Engineer: What are we starting from?
The target, an acyl carrier protein from Actinomycetes: MTQMNDNAPATRTLREEELTARVKDTVIAVLELDISREQLTEDTSLYSSFLGMDSMTLLHLLVTLEQEFGIEIDDEDVMNAEMKKVGSLIDLVGRLVVRDGAR
The binder, a nanobody: QVKLQESGGGLVQPGESLTLSCAVSVRINSKSLLGWYRQAPGKQREMVASILVAVLTKYLDSVKGRFTVSRDNTKNTVKLQMNSLKPEDTAIYYCNANLYLGGERYEYWGQGTQVTVSS

Here is the predicted structure of the unmutated complex.
Amino acid sequence: MTQMNDNAPATRTLREEELTARVKDTVIAVLELDISREQLTEDTSLYSSFLGMDSMTLLHLLVTLEQEFGIEIDDEDVMNAEMKKVGSLIDLVGRLVVRDGAR
Amino acid sequence: QVKLQESGGGLVQPGESLTLSCAVSVRINSKSLLGWYRQAPGKQREMVASILVAVLTKYLDSVKGRFTVSRDNTKNTVKLQMNSLKPEDTAIYYCNANLYLGGERYEYWGQGTQVTVSS
Repeated sequence: MTQMNDNAPATRTLREEELTARVKDTVIAVLELDISREQLTEDTSLYSSFLGMDSMTLLHLLVTLEQEFGIEIDDEDVMNAEMKKVGSLIDLVGRLVVRDGAR
Repeated sequence: QVKLQESGGGLVQPGESLTLSCAVSVRINSKSLLGWYRQAPGKQREMVASILVAVLTKYLDSVKGRFTVSRDNTKNTVKLQMNSLKPEDTAIYYCNANLYLGGERYEYWGQGTQVTVSS
């Protein structure tokens, strides 16, 4: 094993930042928001009037996230994640990527 | 080939309750948006309630607190509990489903069930 093992904080931090950026970009694209990913904070409520989330748009978002990350999002996953904030969605996707062996 | 079959409609007095049920002929899952719409004579069809992933529900403002939508994926059913019914709730109620089948989204409607609340 080399001393350049992936336990290095910068490597893990970059991967986590890449996933966060991809999730935020997906949310922005599906909801057609006119903002940058930096303006979409993790504390933003998924159901705030700012986002304009309706049921069809949420359906589209879930399907798009499955396709983007190669994951399967089940009822139990959504229920356990509580799906209230952008950060909760990022955490859910991160867990499913690990669970499903995805990228 | 996908069929939606409503049941549970009828004639009731104001203040009474009804439970509508909709049987879906294929398996429903987290990518199934299910809902209830209603149409009274001379009016446009309006969304009454919808449910996605068992926890995201939306309601028409005039029915909030009185109506509850729920689904049972094991029985492939969606239900509408209608409490404190009013004459203005009189309408034909339709089950609606948006389903992903083979990677494509399809919309389906039931035949409708009449709910009449005497005035």

Analyst: Numbering runs sequentially along each chain, with no antibody scheme. Every structure and outcome here is computed rather than measured.

The binder's L33, L52, N98, Y100 and R105 lie along the target's helical stretch from S55 to V63, while its V53 and L56 reach target V78 and Y47, respectively. Binder K31 forms a salt bridge with target E66 and, like S30, hydrogen-bonds to the target's I73 backbone. Framework residues R71 and N73 engage target D75.

Engineer: Suppose K58->R is present, in CDR2. Does that make a poorer binder?

Analyst: No, it is predicted to be about as good as before. Lysine only grazes target M53 and S55, and arginine, with the same charge, merely adds a brush with D54. The starting design remains the current lead.

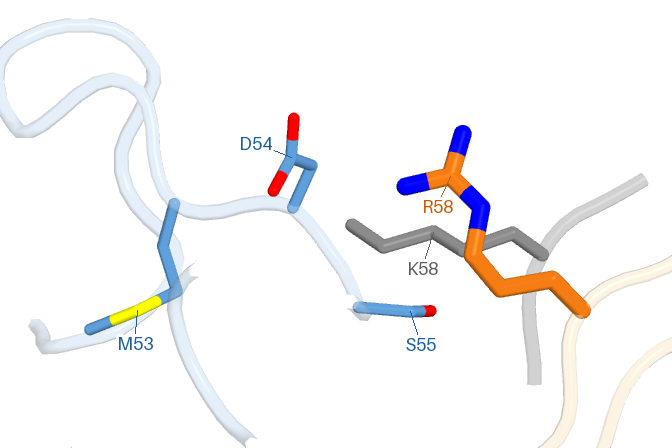
K58->R beside target M53, D54 and S55, with the old side chain gray, the new one orange and target residues blue. Only one of the repeated predictions is pictured each time, with dashes for its possible hydrogen bonds; the text follows the consensus of the predictions, so the two can differ.

Engineer: Does K31->E + S50->T + Y100->S bind less well than the current lead?

Analyst: Yes, far less well in the prediction, with no reliable placement. Glutamate would put a negative charge near target E66, and serine lacks the ring that covered target L59 and V63. Both are plausible causes, but neither is tested alone.

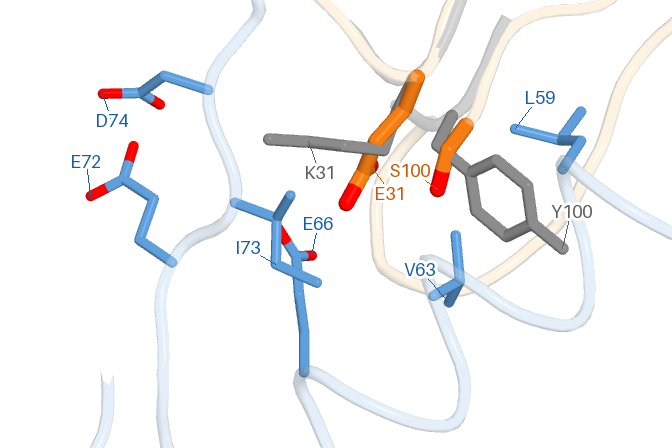
K31->E and Y100->S, laid onto the earlier pose, near target L59, V63 and E66.

Engineer: Stronger or weaker for L52->I + V53->L + R105->S?

Analyst: Weaker, as modelled. The new CDR2 side chains touch more of the target, including S55 and L62. However, serine nearly loses target M56, and binder S30 loses its packing and its bond to the target's I73 backbone. The gains apparently don't cover the losses.

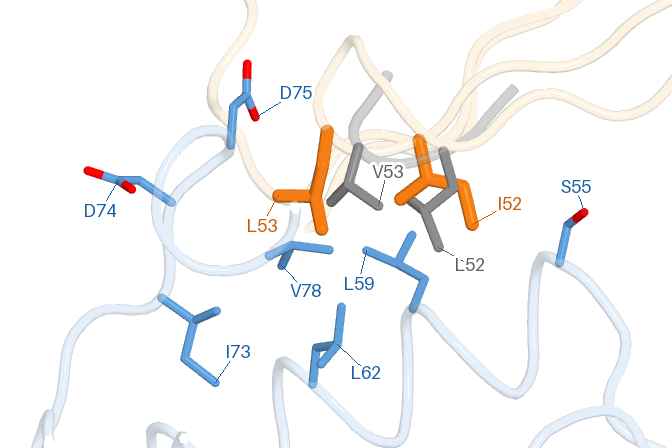
V53->L and L52->I among target S55, L59, L62, D75 and V78.

Engineer: What's the verdict on N29->Y + L56->T + R105->E?

Analyst: Very unfavourable in the prediction, and the binder's position becomes uncertain. Threonine offers less hydrophobic surface where leucine met target Y47 and L58, glutamate reverses a charge beside target M56, and tyrosine adds bulk near target D75. Their effects can't be separated.

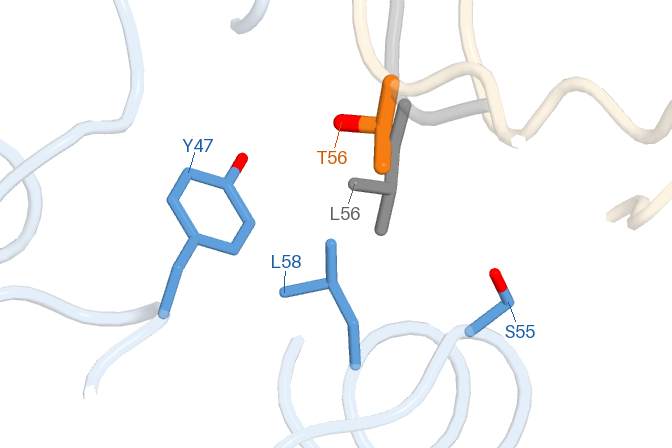
L56->T near target Y47, S55 and L58.

Engineer: Suppose CDR1 carries L33->F. Is that a poorer binder?

Analyst: Yes, predicted to be far poorer, with no convincing complex. Leucine rests against target S55 and M56. Phenylalanine is also hydrophobic, so the likely problem is fitting a broad, rigid ring there.

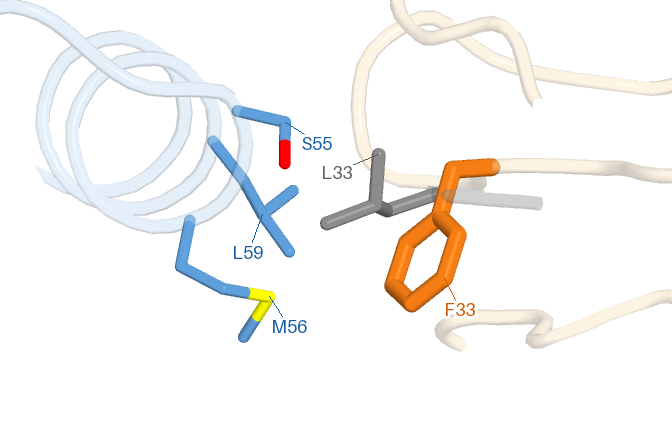
L33->F facing target S55, M56 and L59.

Engineer: Does S30->G + V55->I + L101->V bind less well?

Analyst: Yes, according to the model. Glycine keeps the backbone bond to target D75 but loses serine's other contacts, and neighbouring K31 lets go of target L59 and I73. A looser CDR1 is a possible cause. Neither of the other new side chains holds a lasting contact.

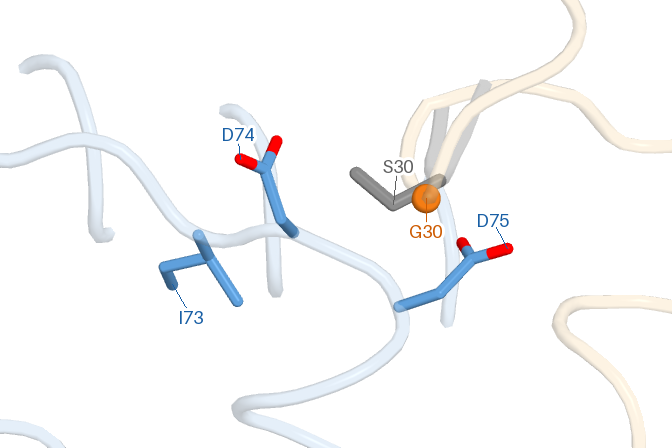
S30->G beside target I73, D74 and D75.

Engineer: Stronger or weaker with R105->Y, in CDR3?

Analyst: Stronger, by prediction. Arginine leaned on target M56, whereas tyrosine lies across L59, H60 and V63 and hydrogen-bonds to H60. A ring with a polar tip seems to suit this partly hydrophobic helix face. Binder Y100 gives up target L59 but gains a hydrogen bond to Q67. This becomes the current lead.

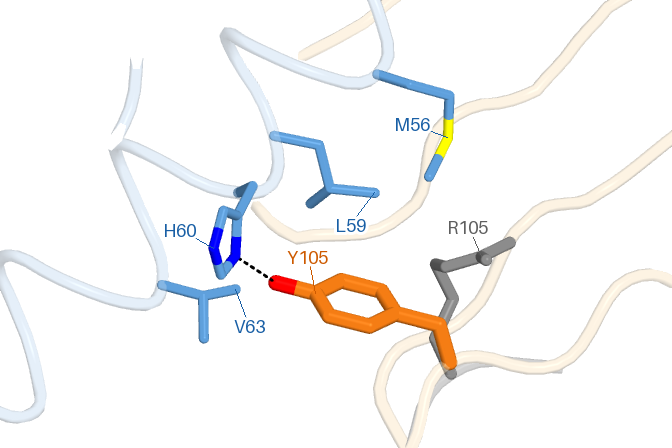
R105->Y against target M56, L59, H60 and V63.

Engineer: What's the verdict on L33->P + L52->Q + Y105->L?

Analyst: Very unfavourable, with much weaker predicted binding and no settled pose. Proline constrains the backbone facing target S55 and M56, glutamine brings polarity to target L58 and L59, and leucine cannot hydrogen-bond to target H60. Any of these could contribute.

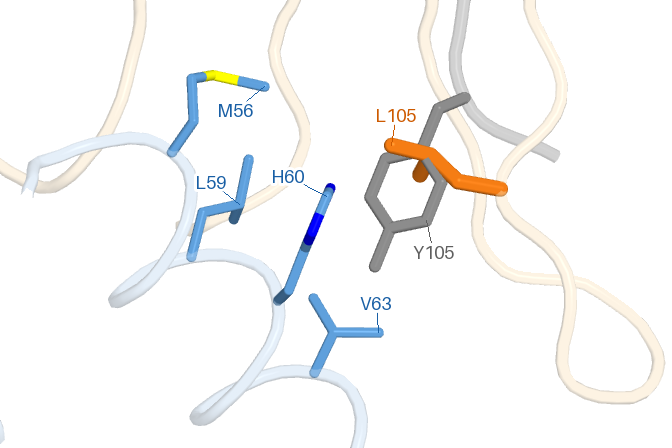
Y105->L near target M56, L59, H60 and V63.

Engineer: Suppose CDR2 has V53->G + A54->P + K58->R. A poorer binder?

Analyst: No, a better one in the model. Glycine surrenders valine's packing against target D75 and V78, but proline takes it over and adds M79. Arginine now rests against target Y47 and D54, hydrogen-bonding to S55 and the M53 backbone, and binder L56 reaches target M83. Since K58->R alone was neutral, a reshaped loop may be what positions it. All three substitutions enter the current lead.

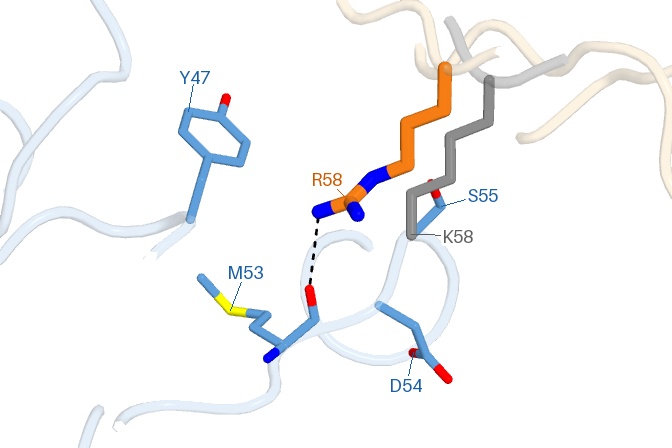
K58->R among target Y47, M53, D54 and S55.

Engineer: Does P54->I bind less well than that?

Analyst: Yes, the prediction is weaker. Isoleucine keeps target D75 and adds a backbone bond to it, but loses V78 and M79. In CDR1, S30 loses its own bond to D75 and K31 slips off target V63. The new bond seems a poor trade.

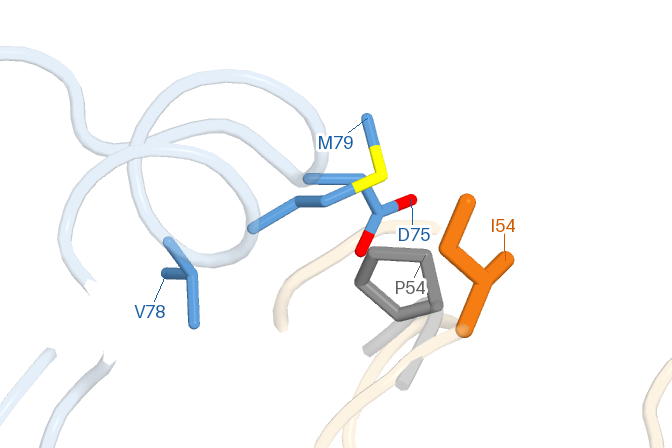
P54->I beside target D75, V78 and M79.

Engineer: Stronger or weaker for L33->F + S50->R + R58->M?

Analyst: Far weaker, as predicted, and the binder finds no dependable placement. L33->F did that alone earlier, so this step says little about the bulky arginine near target S55, or about methionine, which cannot reproduce R58's hydrogen bonds.

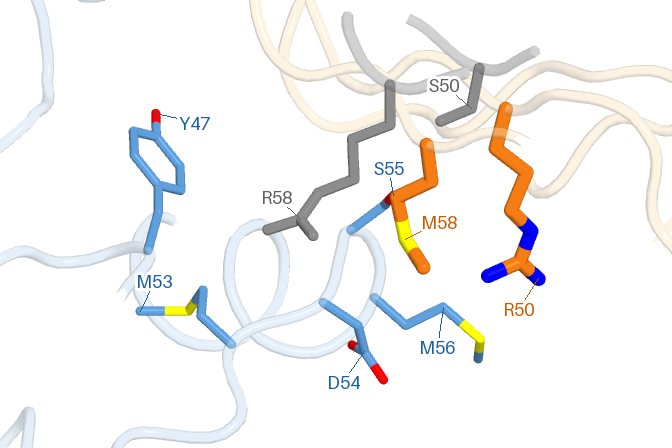
R58->M and S50->R near target Y47, M53, D54, S55 and M56.

Engineer: And the verdict on L33->M?

Analyst: Very unfavourable in the model, again without a trustworthy pose. Methionine is hydrophobic and near leucine in size, but unbranched and more flexible. Together with the phenylalanine result, this suggests that the spot against target S55 and M56 selects for leucine's shape.

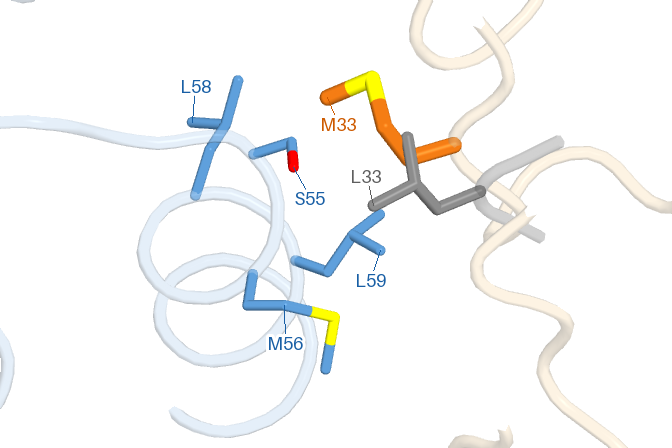
L33->M facing target S55, M56, L58 and L59.

Engineer: Suppose we have S30->L + N98->S + Y100->W. Poorer?

Analyst: Yes, much poorer by prediction, with the docking unresolved. Leucine removes the hydroxyl near target I73, serine shortens the side chain touching target M56, and tryptophan replaces the tyrosine bonded to target Q67. No single culprit can be named.

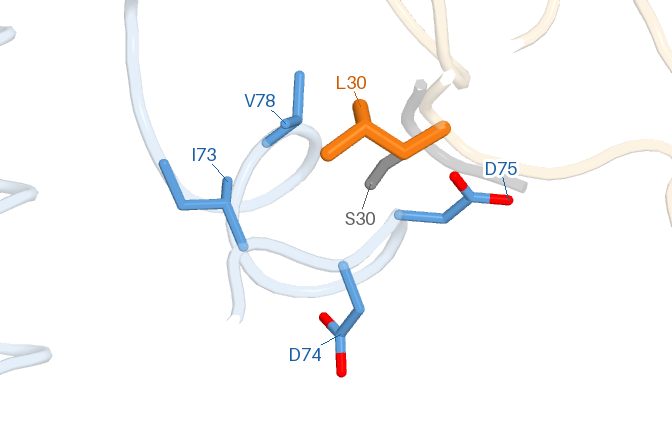
S30->L near target I73, D74, D75 and V78.

Engineer: Does Y105->L on its own bind less well?

Analyst: Yes, the model has it weaker. Leucine only skims target M56 and L59, losing V63 and the hydrogen bond to H60. Hydrophobicity alone appears insufficient without tyrosine's reach and hydroxyl.

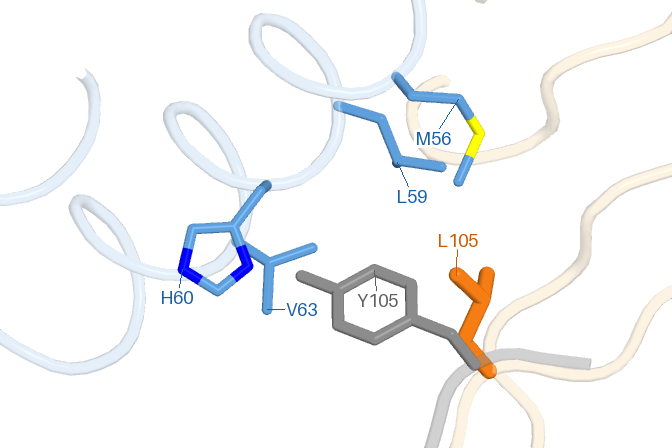
Y105->L beside target M56, L59, H60 and V63.

Engineer: Stronger or weaker for S30->A + P54->L + L56->F?

Analyst: Stronger, in the prediction. Phenylalanine keeps target V78 and M83 and adds Y47 and L58, spanning a hydrophobic patch. Alanine loses the bond to target I73 but sits against D74 and D75, retaining the backbone bond to D75. Leucine at 54 touches only D75. The ring is a plausible source of the gain, though it isn't isolated. All three join the current lead.

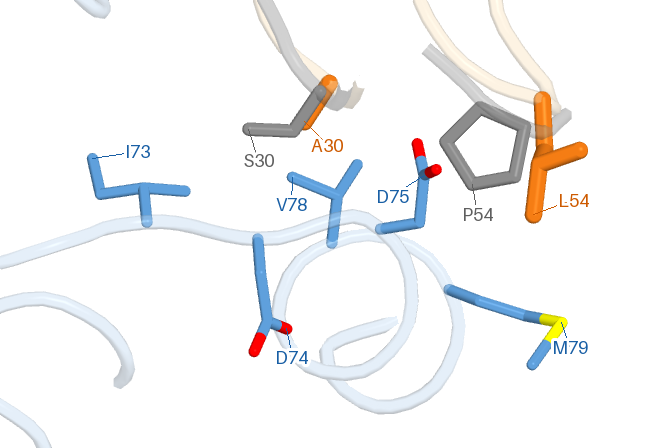
S30->A and P54->L near target I73, D74, D75, V78 and M79.

Engineer: What's the verdict on A30->Y + G53->Y + Y105->T?

Analyst: Unfavourable, with weaker predicted binding. Y53 makes broad contact and bonds to the target's I73 backbone, but binder K31 loses that same bond and its packing against target L59 and E66, perhaps crowded by the rings. Y30 loses the bond to target D75, and T105 keeps only target M56.

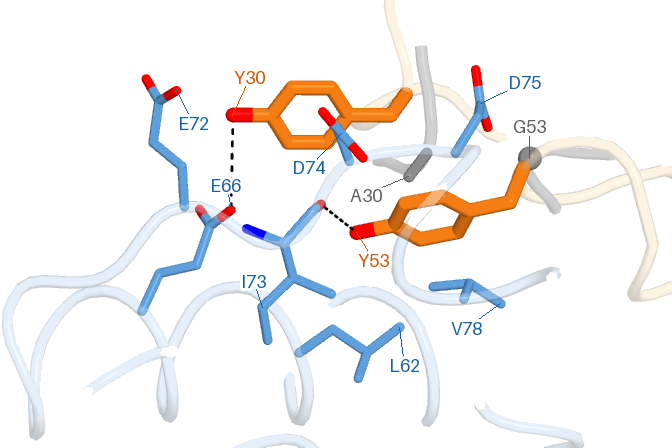
A30->Y and G53->Y around target L62, E66, I73, D74 and D75.

Engineer: Suppose A30->Q + F56->L + Y105->T is present. A poorer binder?

Analyst: Yes, far poorer as computed, with no credible pose. Two rings that covered hydrophobic target surface disappear, and a longer side chain arrives beside target D74 and D75. L56 and T105 each appeared in designs that did dock, so the combination or the glutamine may be responsible.

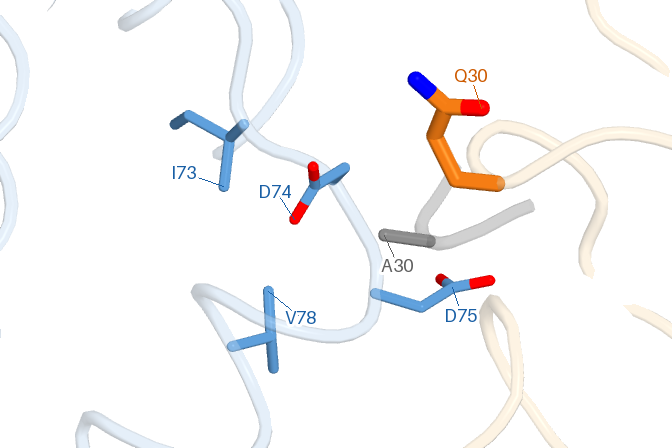
A30->Q near target I73, D74, D75 and V78.

Engineer: Does K31->R bind less well than the current lead?

Analyst: Yes, it is predicted to. Arginine preserves the salt bridge to target E66 and the bond to the I73 backbone, but loses L59. Charge alone is apparently not enough, and lysine's slimmer chain may fit better.

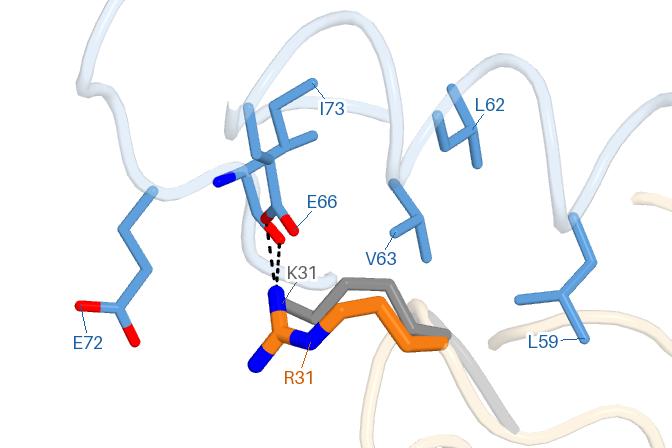
K31->R among target L59, V63, E66 and I73.

Engineer: Which design comes out best overall?

Analyst: The one carrying S30->A + V53->G + A54->L + L56->F + K58->R + R105->Y. Its interface is confidently modelled, and its predicted binding is far better than at the start.
Its sequence: QVKLQESGGGLVQPGESLTLSCAVSVRINAKSLLGWYRQAPGKQREMVASILGLVFTRYLDSVKGRFTVSRDNTKNTVKLQMNSLKPEDTAIYYCNANLYLGGEYYEYWGQGTQVTVSS

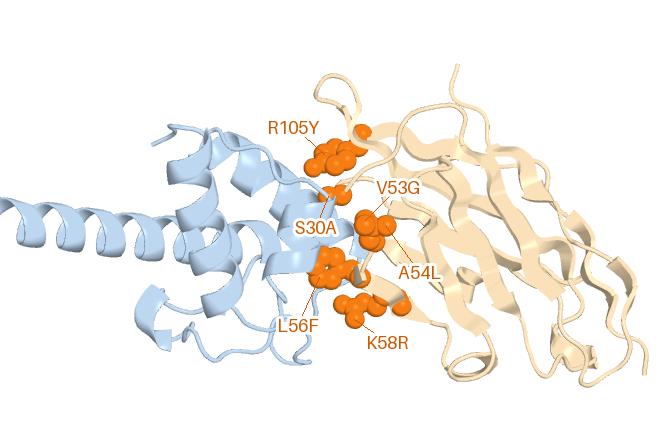
The whole final complex, with the target pale blue, the binder pale orange and side chains that differ from the start as orange spheres.

Engineer: So what does this target want from a binder?

Analyst: The predictions favour close-fitting cover of its S55 to V63 helix face, with polar bonds at the edges. Single substitutions give the firmest evidence: leucine at binder 33 against target S55 and M56, lysine at 31 linking L59 to E66, and tyrosine at 105 reaching H60.

With less direct support, they favour binder L52 against target L58 and L59, Y100 at V63 and Q67, and F56 over Y47, L58, V78 and M83. Small residues at binder 30 and 53, alanine and glycine, accompany the best result, with R58 bonded to the target's M53 backbone and R71 paired with D75.

Avoid phenylalanine or methionine at 33, arginine at 31, isoleucine at 54 and smaller side chains at 105, and be wary of extra contacts that come at the cost of CDR1's hold.